Mutational analysis of a minibinder against a Brachyspira metallophosphoesterase family protein

The target is a metallophosphoesterase family protein from Brachyspira, or possibly one domain of it.

Target sequence: MIYFTSDTHFFGSMHAKRKLLFNEYADMHKTIFDNWNSVVNDNDDIYIIGDFSNEKGYIKTTELLKNLNGNKYLIKGSNDKFLENKKFDYSLFNFVKDYHVLNFENKKIILFHYPILEWEGYHQNSILIHGHWHQNKKYNTRAFNVASDIHNFTPVSIKQILNNIN

Starting sequence of the 72-residue minibinder: MEKTFEVIKAELFEDGTIKAELLGNVPVSKLTSANSKRDSDDVALSLLPSDRVTPATFERNAELFRAIKEAE

In silico complex, binder last:
């Protein structure tokens, strides 16, 4: 199965809405970790559409990645500072890219961290999967926000996304 | 070779007008690393291959952004 998430912000400061839901980082991390591993299996693919971890170092993010299930793909956001460390093992991701085109069941799917008005293949009914916004702002029937906050801090399957795009 | 896009900005002005303009051809890495002049609710971007930008693109982007603002 293919899953998507974004804007988990592991090891980062909690914004106001998260502070209402979680008492501390440990509660937030445990919830996101447990929800991820409850739906994603080791043989599944998971695409992280940016802002995965705010750690300035890399050690905590490395340990986290080793204990999260699935084959991991990263689309870079604005806050993934752990990638700047030369000692970080990039092989923990199958790739790290700024932009990716995924083809699934004859659908062209654009992976990009930011919401955008038009994207590659827009006029041929291509789909955008994005994050960045921590609230569900629907602006296009073919743009799907996978930010963790919107989906009860749980990865979303590609089947859930395709069933919700009319 | 790094993938590039024609970047189009739609902007809402204080008088209520919306205008779209070409910002240029930009490598995708500059969009993700440059941090976000895109954080304004009055600005939205489009990323298009060069062969998909026509004179009609600007009017269409202004109309798309107007529809979003009217639905808010």

All structures and outcomes below are computed predictions, and experiments might show different effects on binding.

1. A44M, in the binder's third strand, scores far above the starting design and becomes the parent, the design on which further mutations are made. Alanine touches only target L117, whereas methionine also reaches P115, I116, W133 and Y139. Binder F65 gains contact with target L117, and binder T32 with target D98. The long, flexible side chain probably fills a hydrophobic space that a methyl group leaves open.

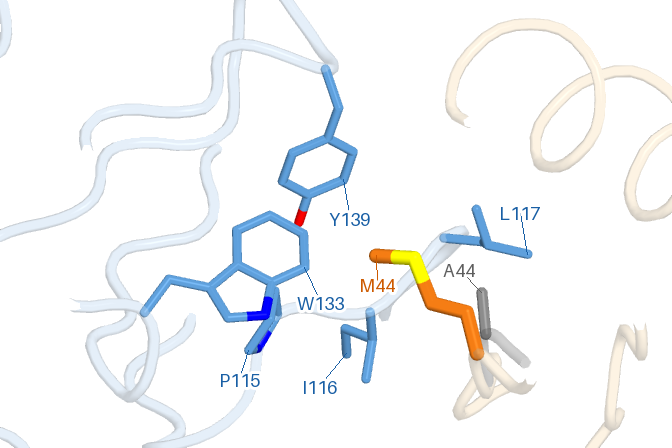
Binder mutation A44M, with the old side chain in gray, the new one in orange, and target P115, I116, L117, W133 and Y139 in blue. Dashes in these pictures mark polar contacts in a single prediction; a bond that most other predictions lack is treated as absent in the text.

2. T32Q, in the first helix, scores above the parent and is carried forward. Threonine hydrogen-bonds to target D98 and rests against D98 and F112. Glutamine lies along target K76, G77 and D98, hydrogen-bonds to Y114 and the G77 backbone, and bonds to D98 through its own backbone. Nearby packing shifts, and binder M44 loses contact with target W133. The wider polar network may help in this parent, though the repacking could also contribute.

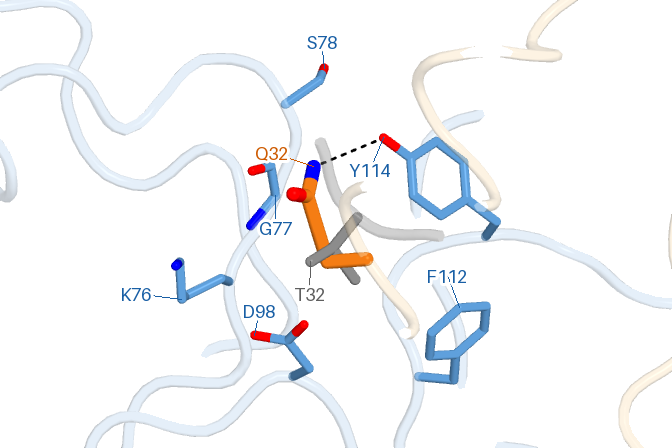
Binder mutation T32Q with target K76, G77, D98, F112 and Y114.

3. Combining Q32R in the first helix with N61V in the second gives a variant that scores far below the parent. In the parent, binder Q32 hydrogen-bonds to target G77 and Y114, and binder N61 to target E118. Valine cannot make a side-chain hydrogen bond, and arginine might be unwelcome beside target K76. The variant cannot be placed reliably on the target, however, so both explanations are conjecture.

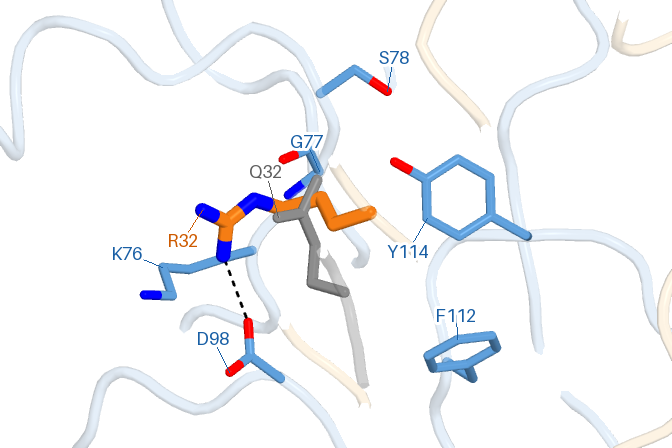
Binder mutation Q32R with target K76, G77, D98 and Y114.

4. The variant with K3E in a loop and L45F in the third strand also scores far below the parent. Binder K3 forms a salt bridge with target E120, and glutamate puts a like charge there instead. Binder position 45 keeps its backbone hydrogen bond to target L117 with either side chain. Charge repulsion is the more evident cause, although the two mutations are not separated.

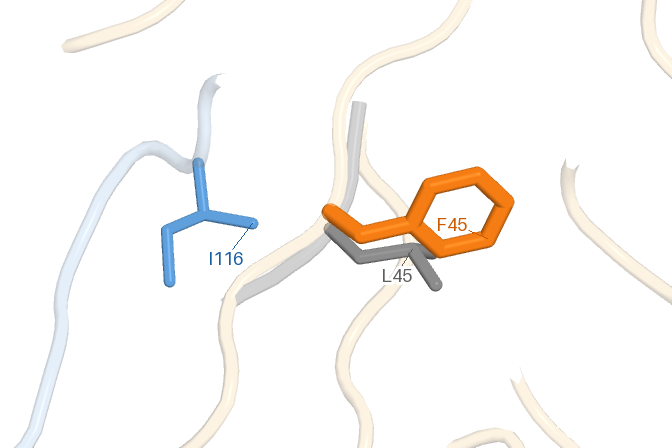
Binder mutation L45F beside target I116.

5. With F65W in the second helix, the design scores far below the parent. Both rings contact target L117. Elsewhere, binder M44 regains target W133, while binder Q32 loses its packing against target G77 and D98. The larger indole may shift how the binder sits, but these small contact changes do not readily explain so large a drop.

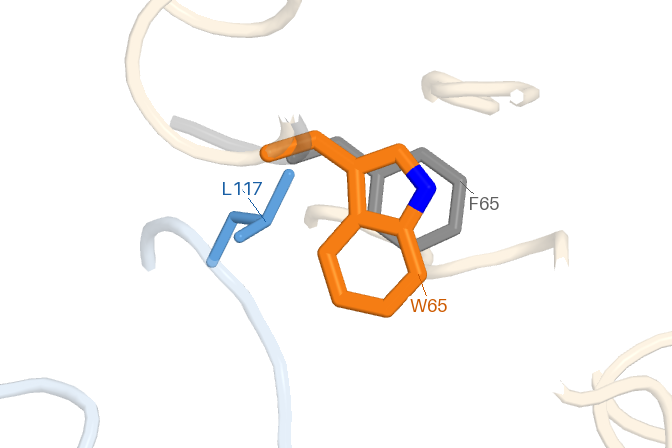
Binder mutation F65W beside target L117.

6. L31H and S36I, both in the first helix, together score far below the parent. Binder L31 lies against target Y99 and F112 and makes a backbone hydrogen bond to D98, whereas histidine merely grazes D98. Binder S36 brushes target Y114, and isoleucine finds no lasting partner. Binder N35 also loses target F112 and Y114. The helix seems to lose its seat on this aromatic surface, through either mutation or both.

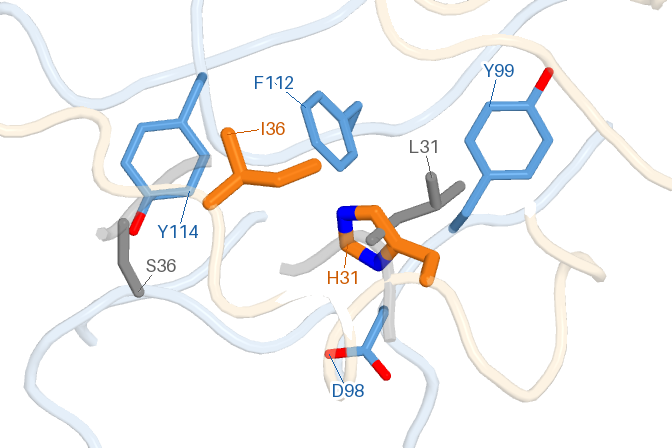
Binder mutations L31H and S36I with target D98, Y99, F112 and Y114.

7. I68H, in the second helix, scores below the parent. Isoleucine contacts target Y139; histidine keeps that contact and adds target W133, which binder M44 now touches too. The added contacts bring no predicted benefit, perhaps because the polar imidazole is a poorer match than a hydrocarbon side chain for this aromatic patch.

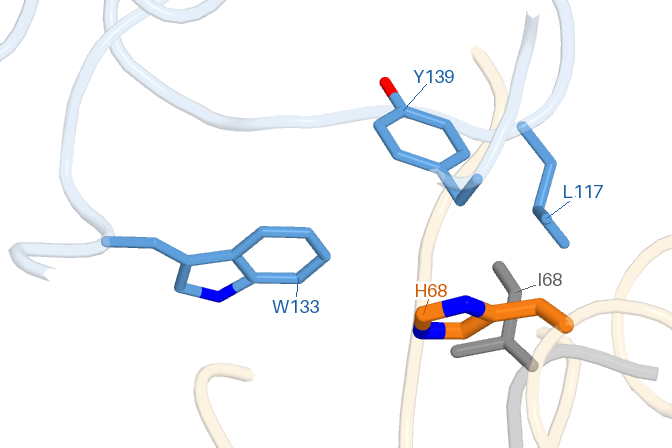
Binder mutation I68H with target L117, W133 and Y139.

8. Pairing Q32W in the first helix with L64V in the second puts the score far below the parent's. Tryptophan rests on target Y114 alone, giving up glutamine's hydrogen bonds, and binder L31 and N35 lose contacts with target aromatic rings. Valine keeps target L117 but no longer reaches E118. A bulky residue at binder position 32 plausibly displaces the first helix, though a contribution from valine cannot be excluded.

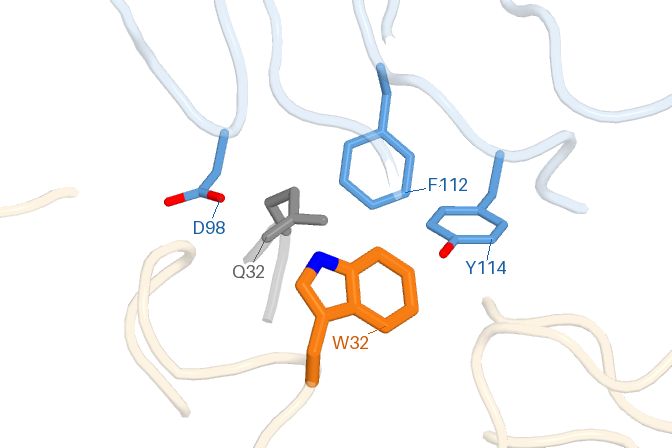
Binder mutation Q32W, with the old binder laid onto the new pose, beside target D98, F112 and Y114.

9. The loop mutations S29N and R52E score above the parent, and both are carried forward. Binder position 29 only skims target D98, as serine or asparagine. At binder position 52, arginine has marginal contact with target Q124, while glutamate settles against target E120 and hydrogen-bonds to the backbone of G121. A carboxylate is a good acceptor for a backbone amide, making this the likelier source of the gain despite the neighboring negative charge, although the pair alone cannot establish that.

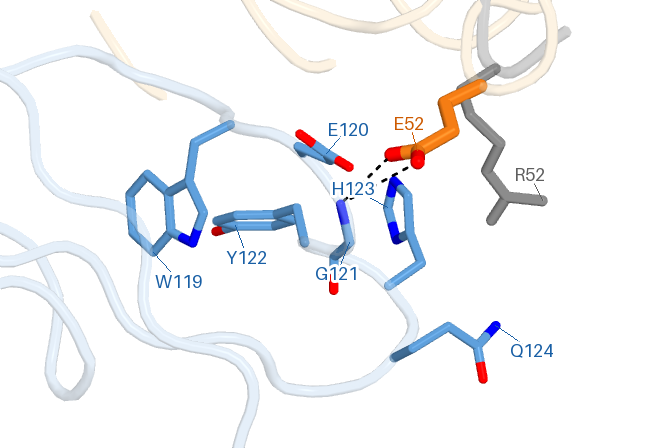
Binder mutation R52E with target W119, E120, G121 and Q124.

10. E52Y, at the same loop position, scores far below the new parent. Tyrosine hydrogen-bonds to target Q124 but gives up the contact with E120 and the bond to the G121 backbone. Arginine also lies toward target Q124, so the comparison suggests that the smaller, acidic glutamate fits against this target loop in a way that neither larger residue does.

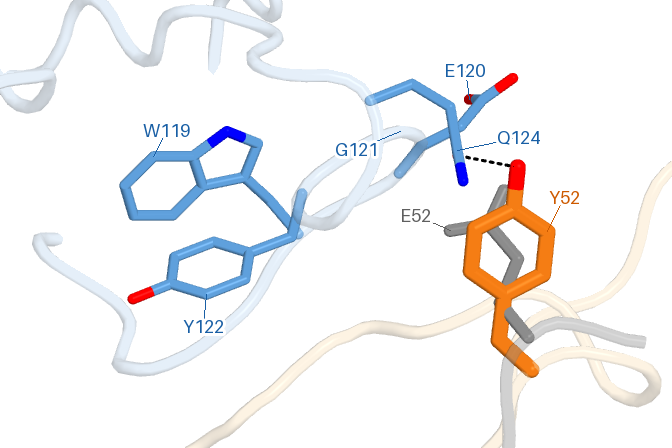
Binder mutation E52Y with target E120, G121, Y122 and Q124.

11. Restoring two starting residues, through N29S in the loop and Q32T in the first helix, leaves the score about level, and the parent is retained. Serine, like asparagine, hardly meets target D98. Threonine contacts target G77 and hydrogen-bonds to D98, without glutamine's bonds to G77 and Y114. The advantage of glutamine in variant 2 is not apparent here, and the contacts do not say why.

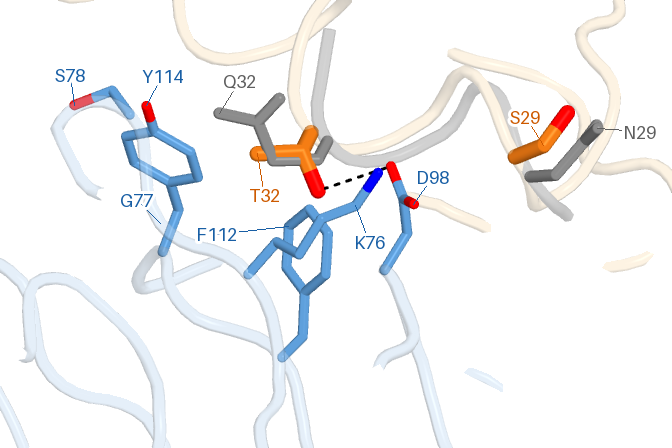
Binder mutations Q32T and N29S with target K76, G77, D98 and Y114.

12. L64V in the second helix, with E72R at the binder's C-terminus, scores about the same as the parent and is not kept. Valine retains target L117 but loses E118, and arginine gives up the salt bridge from binder E72 to target K137. Unless the mutations offset each other, both interactions are dispensable. This also points toward Q32W as the main liability in variant 8.

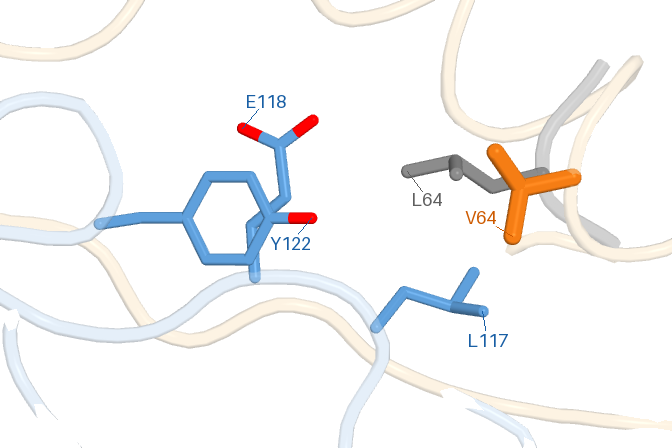
Binder mutation L64V with target L117, E118 and Y122.

13. V28L, in the loop before the first helix, scores far below the parent. Either side chain contacts target Y99, but with leucine, binder L31 and Q32 both lose their backbone hydrogen bonds to target D98. A new bond from binder Q32 to the target K76 backbone evidently does not compensate. The extra carbon and different branching may push the start of the helix out of position.

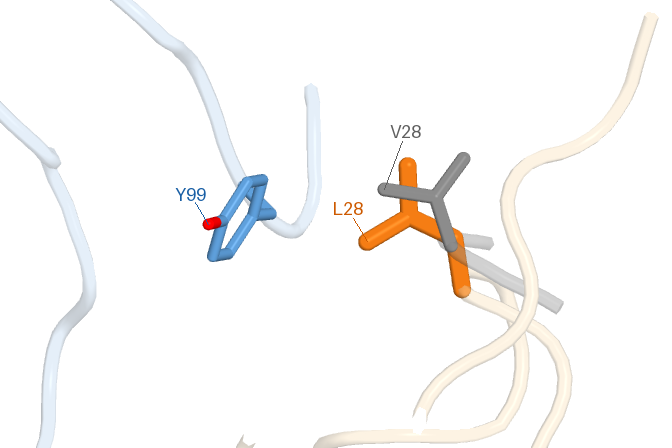
Binder mutation V28L beside target Y99.

14. Q32T alone, in the first helix, scores on a par with the parent, which stays in place. Threonine again contacts target G77 and hydrogen-bonds to D98, while the contacts with K76 and Y114 disappear. This design differs from variant 11 only at binder position 29, so their similar outcomes suggest that this position matters little and that R52E accounts for the gain in variant 9.

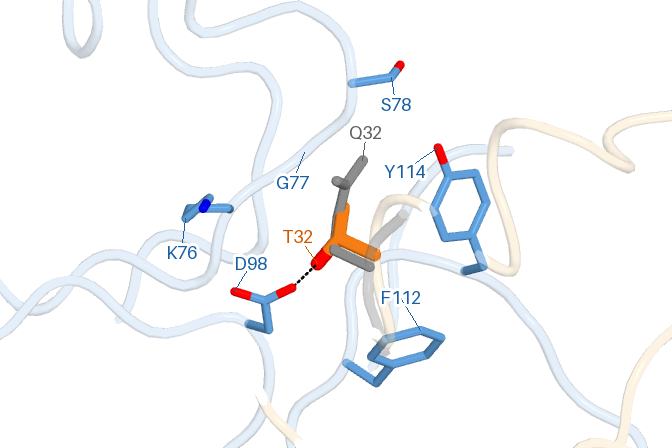
Binder mutation Q32T with target K76, G77, D98 and Y114.

15. For I68F, in the second helix, the score is essentially unchanged, and isoleucine is kept. Phenylalanine preserves the contact with target Y139 and extends to W133 and K137. Since histidine also reaches target W133 yet scores below isoleucine, nonpolar character appears to matter more at binder position 68 than reach.

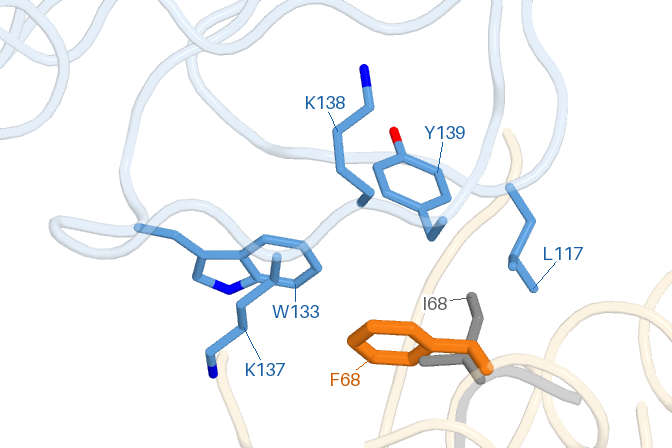
Binder mutation I68F with target L117, W133, K137 and Y139.

16. A variant carrying L47K in the third strand and N61L in the second helix scores far below the parent. Binder L47 normally sits against target F112 and I116 and pairs its backbone with E118, while binder N61 touches target L117 and hydrogen-bonds to E118. No dependable bound arrangement is predicted for the variant. Placing a charge on a hydrophobic surface or removing a polar partner of target E118 could each be responsible.

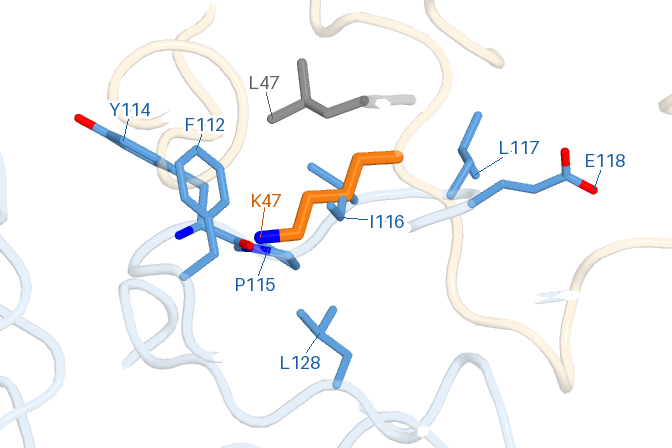
Binder mutation L47K, with the variant laid onto the earlier design's pose, beside target F112, I116, L117 and E118.

17. Q32V, in the first helix, scores about even with the parent and is not adopted. Valine contacts target K76 and D98 and keeps the backbone hydrogen bond to D98, although it cannot reproduce glutamine's bonds to G77 and Y114. Side-chain hydrogen bonds at binder position 32 thus seem optional in this parent, and a modest size that preserves the backbone contact may be enough.

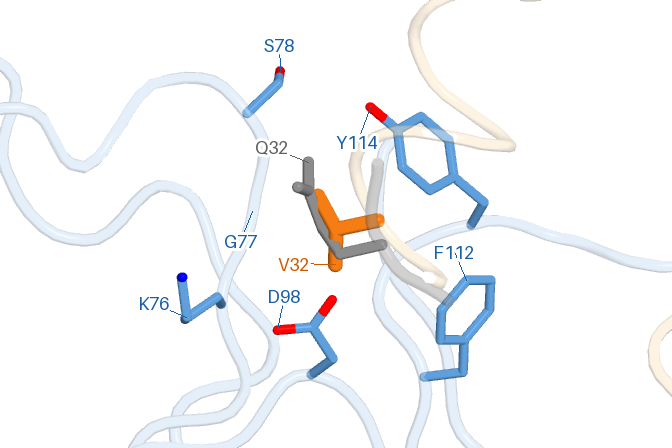
Binder mutation Q32V with target K76, G77, D98 and Y114.

The best design overall is variant 9, which carries S29N, T32Q, A44M and R52E. It scores far above the starting design, and its interface is predicted with confidence.

Final sequence: MEKTFEVIKAELFEDGTIKAELLGNVPVNKLQSANSKRDSDDVMLSLLPSDEVTPATFERNAELFRAIKEAE

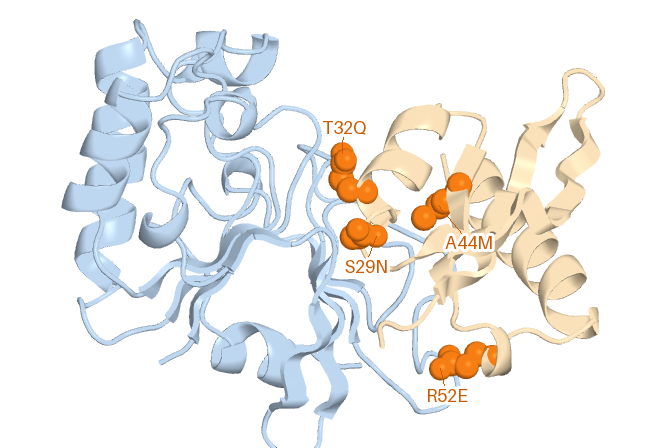
The whole final complex, with the target in pale blue, the binder in pale orange, and side chains that differ from the start as orange spheres.

The predictions favor a binder whose third strand pairs, through the backbones of L45 and L47, with target L117 and E118, supported by hydrophobic side chains. The clearest gain comes from a long nonpolar residue at binder position 44, where methionine spans target P115, I116, L117 and Y139. Binder L47 covers target F112 and I116, and binder V28 and L31 hold the first helix beside target Y99. In the second helix, the predictions favor phenylalanine over tryptophan at position 65, and a nonpolar residue, isoleucine or phenylalanine, at 68.

Around this core, glutamate is favored at binder position 52, where it meets the target G121 backbone. Binder K3 pairs with target E120, and binder R60 and N61 with target E118; these appear worth preserving, although K3 and N61 are changed only in double mutants and R60 is untested. Binder position 32 accepts glutamine, threonine or valine in the final background, and positions 29, 64 and 72 seem tolerant of the changes tried.

The predictions disfavor leucine at binder position 28, tyrosine at 52, tryptophan at 65 and histidine at 68. Paired mutations warn, less certainly, against an acid at 3, histidine at 31, very large residues at 32, a charge at 47 and nonpolar residues at 61. Extra contact with target W133 or K137 offers no consistent predicted advantage.